# Nanobody mutations against a Nocardia DUF4254 protein

The target is a DUF4254 domain-containing protein from Nocardia, possibly a single domain of it.

Target sequence: MDEFVPPTALQRFRTGHEAGVARQIALPSARELVSALFGRHVAAHPLSRWACQLADLHDPQADPGHVSAAQICDLVHEIDLWIELHVPQHRLGAALHTETLGTVIDHIAATQNRIHAELSGWHGSDCPPLRAAWHRLAELVDSYDDLVHDVVRGVRRLPAPARGG

Starting nanobody, numbered sequentially along the chain: QVQLQESGGGLVQAGGSLRLSCAGSGRTSSINLVAWFRQAPGKEREFVSSIRFRNGNTVYRDSVKGRFTIARDNAANAVYLQMNSLKPEDTAVYYCAALDALEQKIYWGQGTQVTVSS

Co-folded model of the target and the binder:
Amino acid sequence: MDEFVPPTALQRFRTGHEAGVARQIALPSARELVSALFGRHVAAHPLSRWACQLADLHDPQADPGHVSAAQICDLVHEIDLWIELHVPQHRLGAALHTETLGTVIDHIAATQNRIHAELSGWHGSDCPPLRAAWHRLAELVDSYDDLVHDVVRGVRRLPAPARGG
Amino acid sequence: QVQLQESGGGLVQAGGSLRLSCAGSGRTSSINLVAWFRQAPGKEREFVSSIRFRNGNTVYRDSVKGRFTIARDNAANAVYLQMNSLKPEDTAVYYCAALDALEQKIYWGQGTQVTVSS
């Protein structure tokens, strides 16, 4: 899993383990994810790269009418395997979140594409579906940041990756 | 803050061509999509075309497909709309819009007039 980070970047991380804390390098902020989805081309974190791949699968121009649910599930599974390996995140009694982090990231990627789709249907002085998608993205961004914060602090834990791989 | 300036509008006869430009200035690094809209007198504003910055994917209103082409020039920090085979019904003020989904904001230009005479 660490091989998703360039070898030079790995060599620049300290080889000494910091005691049991999931550090900021383990999980990007929602701002970092969304910035990568916008094509700033600064997707150094593996989660950000996978988020862009999910966005590509949701993009109707890339493969109109032929989005495979299996391909999305595979990417979500890859994300969740990476999380299980790299993010120490459990305490007895931590509240179990209802979705995996890969699923949460997929929701963000899908909603970002929904915003683009609603723009193309805009006519008139207002576009209520675009506003709704925009509000949904804002909710997802806030929820992601809260979830990551709680996981790092041990207040919440994430479901195990789906069985099948 | 992002500022947009359209140019390239004018008067042209039916069948002619025009190229519109949308130049951006300011903090454009979080802009992820630029779109062209148009508004004819007495009509509502309508979508014309868009280009998505991450992957270059384009969308066109059905009535302009095959006649209009949107393209991005990263070096000039600009987006162009090439309009060929113009028709009188293309007459409108054309606006560019830049989408910043991170800041949840759409920036609009002031518009450029396109007039197609029969």
């Amino acid at each position: 899993m660490d091989e998703f980070v360039p070898p030079t970047a790995l060599q620049r991380f300290r080889t000494g383990h910091e005691a049991g804390v999931a550090r900021q390098i383990a999980l990007p902020s929602a701002r970092e994810l969304v910035s990568a989805l916008f094509g700033r081309h600064v997707a150094a974190h593996p989660l950000s790269r996978w988020a862009c791949q999910l966005a590509d699968l949701h993009d109707p121009q890339a493969d109109p009418g032929h989005v495979s649910a299996a391909q999305i599930c595979d990417l979500v599974h890859e994300i969740d395997l990476w999380i299980e390996l790299h993010v120490p995140q459990h305490r007895l009694g931590a509240a179990l979140h209802t979705e995996t982090l890969g699923t949460v990231i997929d929701h963000i990627a899908a909603t970002q594409n929904r915003i683009h789709a609603e723009l193309s249907g805009w006519h008139g002085s207002d576009c209520p579906p675009l506003r709704a998608a925009w509000h949904r993205l804002a909710e997802l961004v806030d929820s992601y940041d809260d979830l990551v914060h709680d996981v790092v602090r041990g207040v919440r834990r994430l479901p195990a990756p789906a069985r099948g791989g | 803050q992002v500022q947009l300036q359209e140019s390239g509008g004018g008067l042209v006869q039916a069948g002619g061509s025009l190229r519109l430009s949308c130049a951006g200035s300011g903090r454009t690094s979080s802009i992820n999509l630029v779109a062209w809209f148009r508004q004819a007198p007495g009509k509502e504003r309508e979508f014309v075309s868009s280009i998505r910055f991450r992957n270059g994917n384009t969308v066109y209103r059905d009535s302009v497909k095959g006649r209009f082409t949107i393209a991005r020039d990263n070096a000039a920090n600009a987006v162009y709309l090439q309009m060929n085979s113009l028709k009188p019904e293309d007459t409108a003020v054309y606006y560019c819009a830049a989408l910043d989904a991170l800041e949840q904001k759409i920036y609009w230009g002031q518009g450029t007039q396109v007039t197609v005479s029969s």

Every structure and outcome below is a computational prediction, and none is a laboratory measurement.

## Round 1: L33->F + A35->P + R54->Y + L99->Q

A first look at L33->F + A35->P + R54->Y + L99->Q predicts a large loss of binding. In CDR2, the binder's R54 forms a salt bridge with target D56. Tyrosine spreads over target F38 and C52 and hydrogen-bonds to D56, but cannot pair charges with it. F33 adds a contact with target I115, while P35 and Q99 keep their predecessors' partners.

The binder's framework F47 also loses its backbone hydrogen bond to target W122. Proline may distort the strand it occupies, although no single mutation can be blamed. The starting design stays.

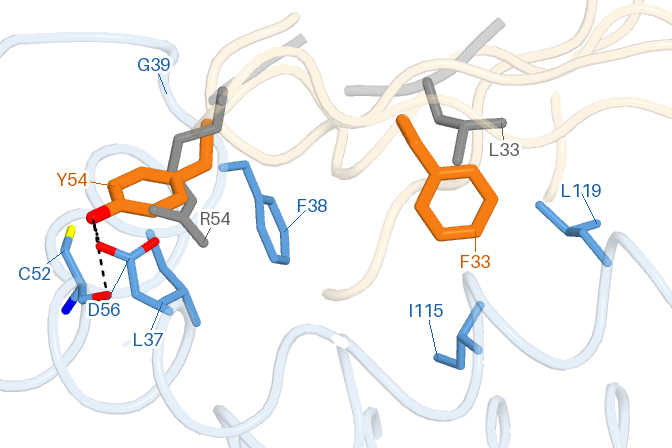
R54->Y and L33->F near target L37, F38, D56 and I115, with old side chains in gray, new ones in orange and target residues in blue. Only one of the repeated predictions is pictured each time, with dashes for its possible hydrogen bonds; a bond that most other predictions lack is treated as absent in the text.

## Round 2: R54->Y + N55->S

Against the target, R54->Y + N55->S makes for a worse predicted binder. Tyrosine rests against target L37 and F38, again giving up the salt bridge to D56. The shorter serine loses the hydrogen bond that binder N55 made to target D59. These acidic residues plausibly suit a positive partner better than an aromatic ring, and the pair is discarded.

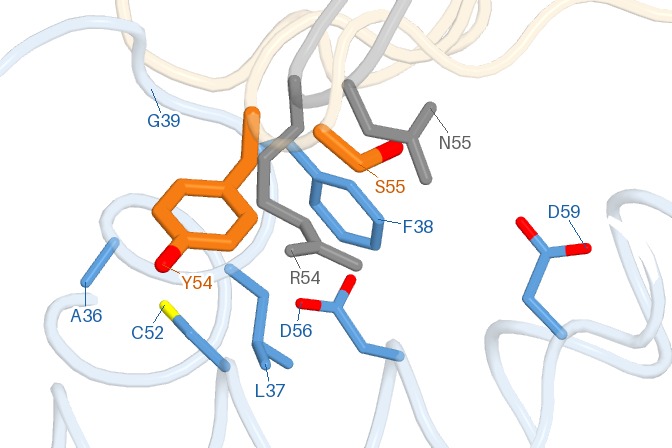
R54->Y and N55->S beside target L37, F38, D56 and D59.

## Round 3: D100->M + A101->F + K105->W + I106->W

Once D100->M + A101->F + K105->W + I106->W is introduced, the modelled interaction is undermined. In CDR3, F101 extends alanine's contact with target F38 to V34 and S35, while M100 and W105 only graze the target. W106 keeps target W122 but trades W134 for L119.

The binder also shifts, and its framework W108 leaves target W122. The loop may be unable to hold so much added bulk in its original position. None of these mutations is kept.

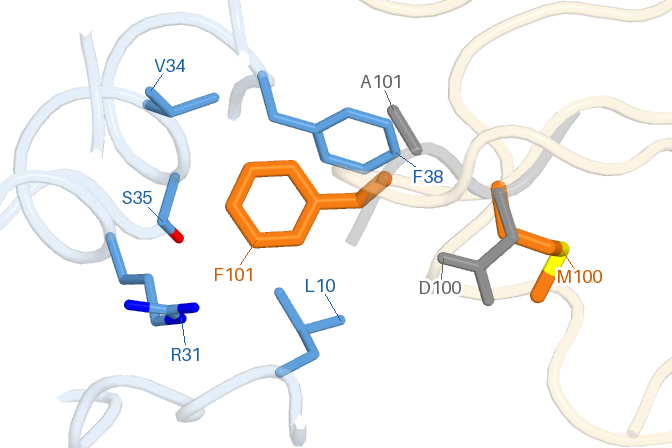
A101->F and D100->M with target V34, S35 and F38, the old binder laid onto the new pose.

## Round 4: I31->M + L33->N + A101->L + I106->E

After I31->M + L33->N + A101->L + I106->E, the binder is expected to lose affinity relative to the starting design. M31 gains a backbone hydrogen bond to target R40, N33 hydrogen-bonds to target H116, and L101 reaches beyond target F38 to I115, W134 and L137.

However, E106 places a charge against target W122 and W134, where isoleucine offered a nonpolar surface, and the binder's E44 and R45 lose hold of target G124. These costs may outweigh the new contacts, and the set is dropped.

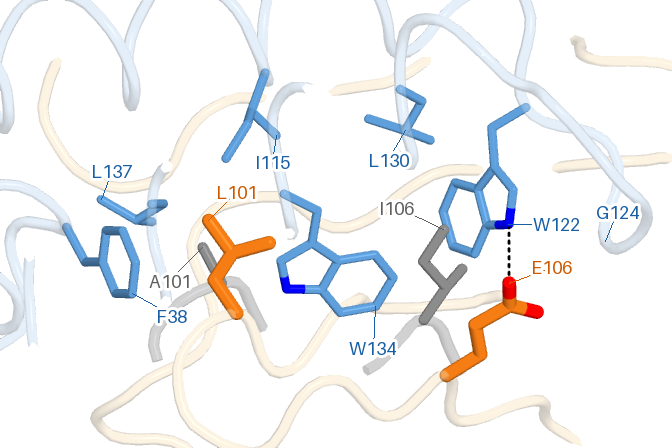
A101->L and I106->E among target F38, I115, W122, W134 and L137.

## Round 5: N32->G + A101->I

An initial assessment of N32->G + A101->I predicts improved binding. Where alanine met only target F38, isoleucine also lies against I115 and W134, and its backbone hydrogen-bonds to W134. Glycine surrenders asparagine's hydrogen bond to target H116, but binder S50 now makes one.

An aliphatic side chain suits this hydrophobic patch, and glycine may leave it room. Leucine made similar contacts in round 4 amid different mutations, so isoleucine alone cannot take the credit. Both mutations carry forward as the best design so far.

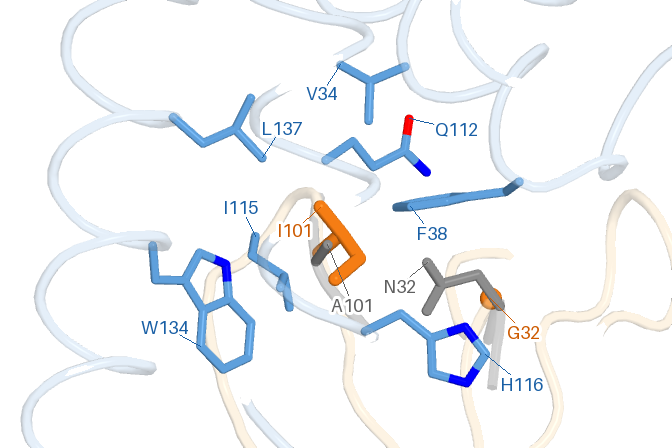
A101->I and N32->G near target F38, I115, H116 and W134.

## Round 6: S30->I + S50->G + E103->D + I106->V

Against the target, S30->I + S50->G + E103->D + I106->V yields a weaker binder in the prediction. I30 finds target V34 and S35, but G50 has no hydroxyl to bond with target H116, and D103 loses glutamate's faint contact with target R31. V106 still meets target W122 and W134, with a smaller side chain. Several small losses may add up here, and the round 5 design remains.

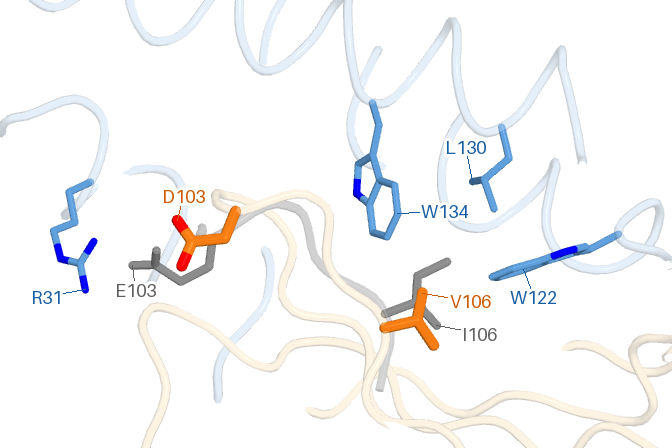
I106->V and E103->D with target R31, W122 and W134.

## Round 7: T58->A + V59->Q

Once T58->A + V59->Q is made, the predicted interaction is strengthened. The binder's V59 simply leans on target H116, whereas glutamine keeps that contact and adds a hydrogen bond to its backbone. A58 forms a backbone hydrogen bond with target Q61, which threonine only brushed in the preceding design.

A longer polar side chain seems well suited to reaching the target helix, though the two contributions are not separated. Both mutations join the best design so far.

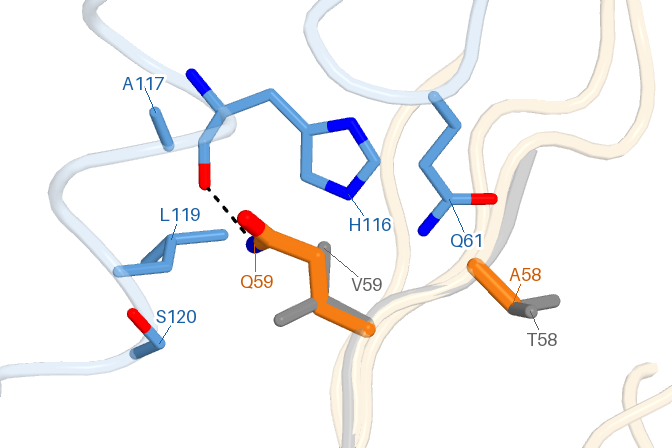
V59->Q and T58->A beside target Q61, H116 and S120.

## Round 8: R52->T + L99->F

After R52->T + L99->F, the binder is expected to show about the same affinity as the best design so far. Threonine stays against target H116 but loses arginine's hydrogen bonds to Q112 and N113. In CDR3, phenylalanine adds target W122 to leucine's contacts with L119 and W134. The aromatic gain may offset the polar loss, or both may matter little. Neither mutation is adopted.

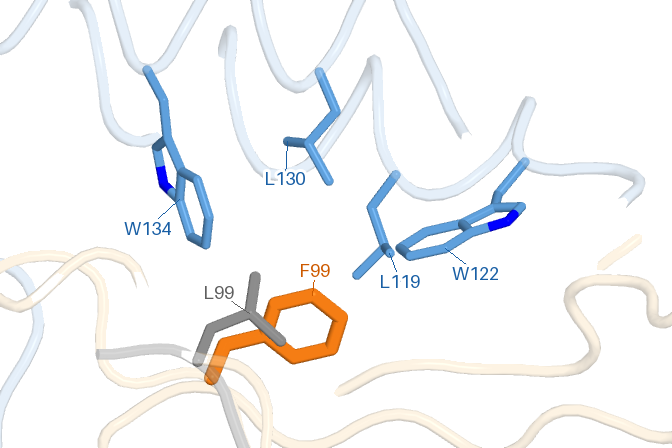
L99->F among target L119, W122, L130 and W134.

## Round 9: S29->D + S30->G + L33->A + L102->W

On first inspection, S29->D + S30->G + L33->A + L102->W is predicted to help binding. In CDR1, S29 had no stable partner, and aspartate now forms a salt bridge with target R31. In CDR3, tryptophan retains leucine's contacts with target R31 and V34 and extends to A30 and V141.

A33 withdraws from target F38 and L119 while keeping H116, and G30 only skims F38. The binder's Q59 also gains a hydrogen bond to target S120. Charge pairing and wider nonpolar coverage are plausible sources of the gain, and all four mutations enter the best design so far.

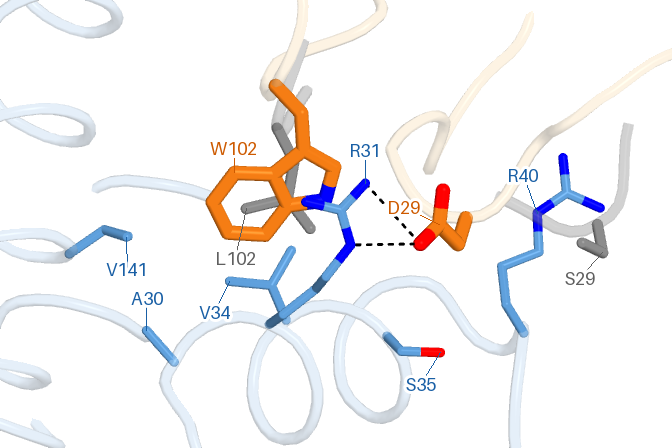
L102->W and S29->D near target A30, R31, V34 and V141.

## Round 10: R27->Q + A33->Y

Against the target, R27->Q + A33->Y leaves predicted binding essentially unchanged. Glutamine removes a positive charge from the vicinity of target R31. Tyrosine adds contacts with target F38 and I115 and hydrogen-bonds to Q112.

Meanwhile, the binder's R52 loses its bond to target Q112, and its Q59 parts from target S120. Position 33 can apparently hold a large ring, but the new contacts may merely replace others. The round 9 design is retained.

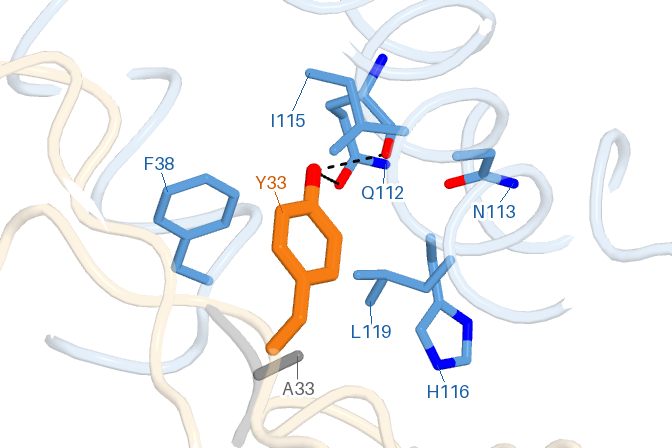
A33->Y with target F38, Q112, I115 and H116.

## Round 11: G32->D + R52->Q + D100->M + K105->D

Once G32->D + R52->Q + D100->M + K105->D is in place, the computed interaction is weakened. D32 sets a carboxylate against the nonpolar target F38. Q52 keeps target H116 but loses the bonds to Q112 and N113, while M100 and D105 remain peripheral. The salt bridge from binder D29 to target R31 also disappears.

Since round 8 tolerated the loss of this arginine's bonds, the charge at position 32 and the broken salt bridge are likelier causes. The set is not kept.

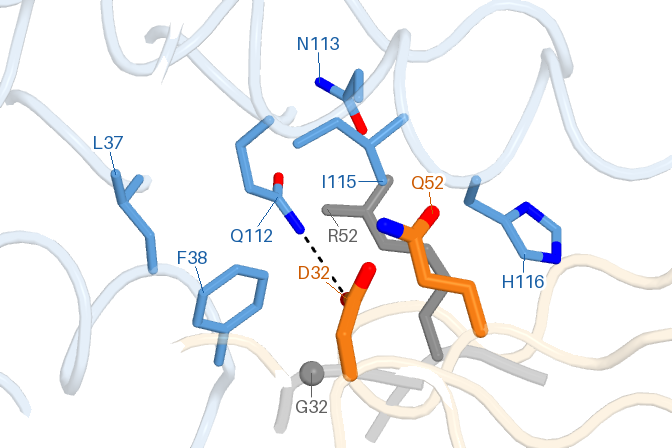
R52->Q and G32->D near target F38, Q112, N113 and H116.

## Round 12: F53->L + A58->T + Q59->S + I106->S

After F53->L + A58->T + Q59->S + I106->S, the binder is expected to suffer a large loss of affinity. Serine at 59 lacks glutamine's reach and loses the hydrogen bonds to target H116 and S120. Serine at 106 leaves target W134 and scarcely meets W122. L53 loosens phenylalanine's contact with target R40, whereas T58 preserves the backbone bond to target Q61.

Shortening side chains at several separate sites probably explains the size of the loss. The round 9 design stands.

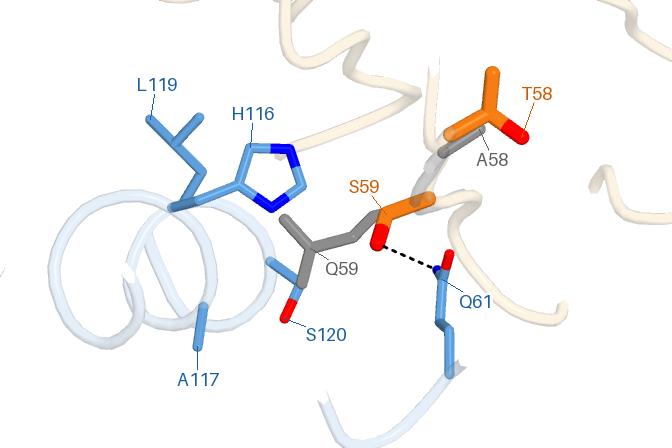
Q59->S and A58->T beside target Q61, H116, A117 and S120.

## Round 13: D29->E + A58->S

A brief evaluation of D29->E + A58->S predicts poorer binding. Glutamate keeps the negative charge but loses the salt bridge to target R31, lying loosely near R40 instead. S58 loses the backbone bond to target Q61, and binder R52 loses its bonds to target Q112 and H116. The salt bridge seems to depend on side-chain length as well as charge. Both mutations are set aside.

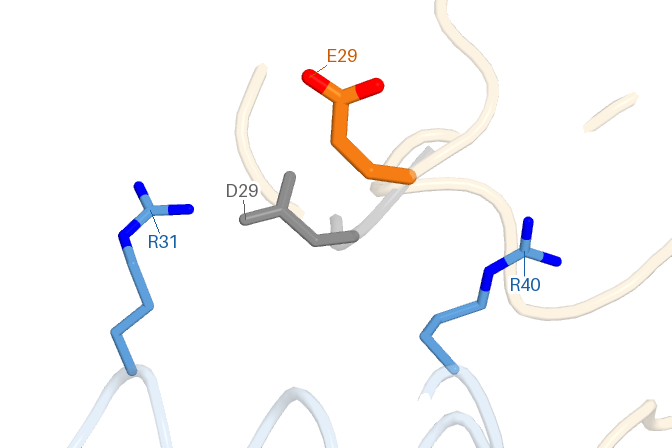
D29->E with target R31 and R40.

## Round 14: T28->D + D29->E + I31->V + N55->D

Against the target, T28->D + D29->E + I31->V + N55->D gives a less favorable predicted binder. D28 replaces a backbone hydrogen bond to target R40 with a salt bridge, and V31 keeps its own backbone bond to that residue. Yet E29 again misses target R31, and D55 brings a negative charge close to target D56. The new salt bridge apparently does not compensate for the lost one and the likely repulsion, so nothing carries forward.

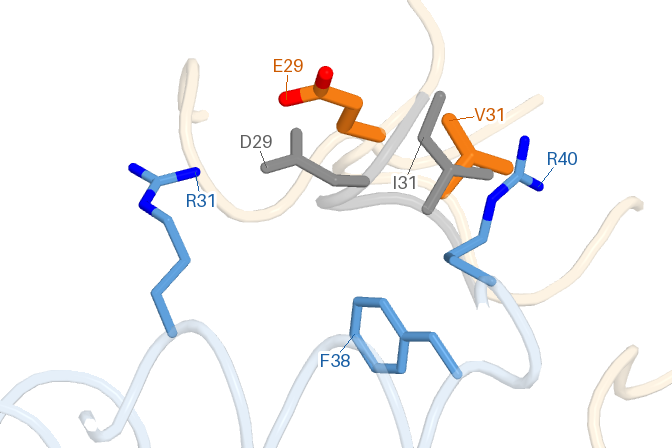
D29->E and I31->V near target R31, F38 and R40.

## Round 15: D29->E + G32->L

Once D29->E + G32->L is made, the modelled interaction is impaired. Leucine settles against target F38 and I115, where glycine made little contact. Glutamate again fails to pair with target R31, while binder I31 loses its bond to target R40 and binder R52 its bond to target H116.

The recurring loss of the salt bridge points toward D29->E, although this mutation is never tested alone and leucine may also disturb the loop. The pair is discarded.

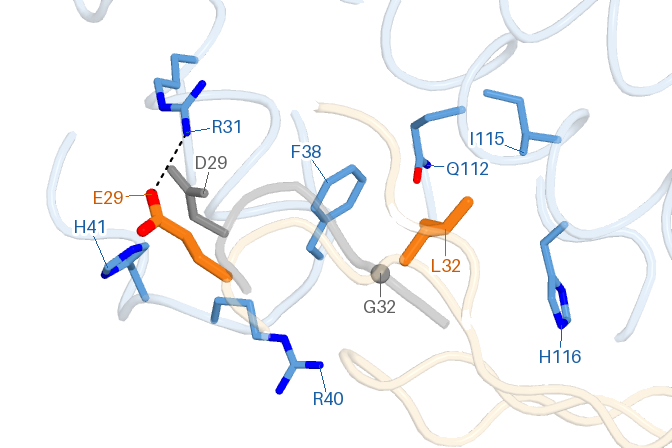
D29->E and G32->L among target R31, F38, R40 and I115.

## The resulting design

The best design overall is that of round 9, which carries S29->D + S30->G + N32->G + L33->A + T58->A + V59->Q + A101->I + L102->W. It is predicted to bind far better than the starting nanobody, and its interface is modelled with confidence.

Final sequence: QVQLQESGGGLVQAGGSLRLSCAGSGRTDGIGAVAWFRQAPGKEREFVSSIRFRNGNAQYRDSVKGRFTIARDNAANAVYLQMNSLKPEDTAVYYCAALDIWEQKIYWGQGTQVTVSS

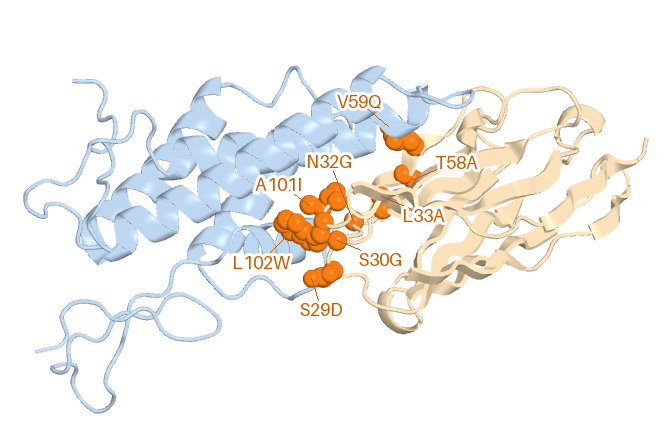
The whole final complex, with the target in pale blue, the binder in pale orange and side chains that differ from the start as orange spheres.

## What this target wants from a binder

The predictions favor a hydrophobic CDR3, though the evidence comes from mutations made in groups. Binder I101 covers target V34, F38, W134 and L137, and binder W102 reaches target A30 and V141. The binder's L99 and I106 meet target W134, while its I106 and framework F37 and W108 rest on target W122. Backbone bonds from binder R45 and F47 to target G124 and W122 complete this side of the interface.

Elsewhere, the predictions favor well-placed charges and hydrogen bonds: aspartate at binder position 29 for target R31, arginine at 54 for target D56, and glutamine at 59 for target H116 and S120. Glycine at binder position 32 and alanine at 58 accompany predicted gains, while positions 33 and 52 appear more permissive.

The computed results argue against glutamate at binder position 29, tyrosine at 54, an acid at 55 beside target D56, and heavy enlargement of several CDR3 residues at once. Every replacement tried for binder G32 or I106 also belongs to a design with weaker predicted binding, so both are best left in place.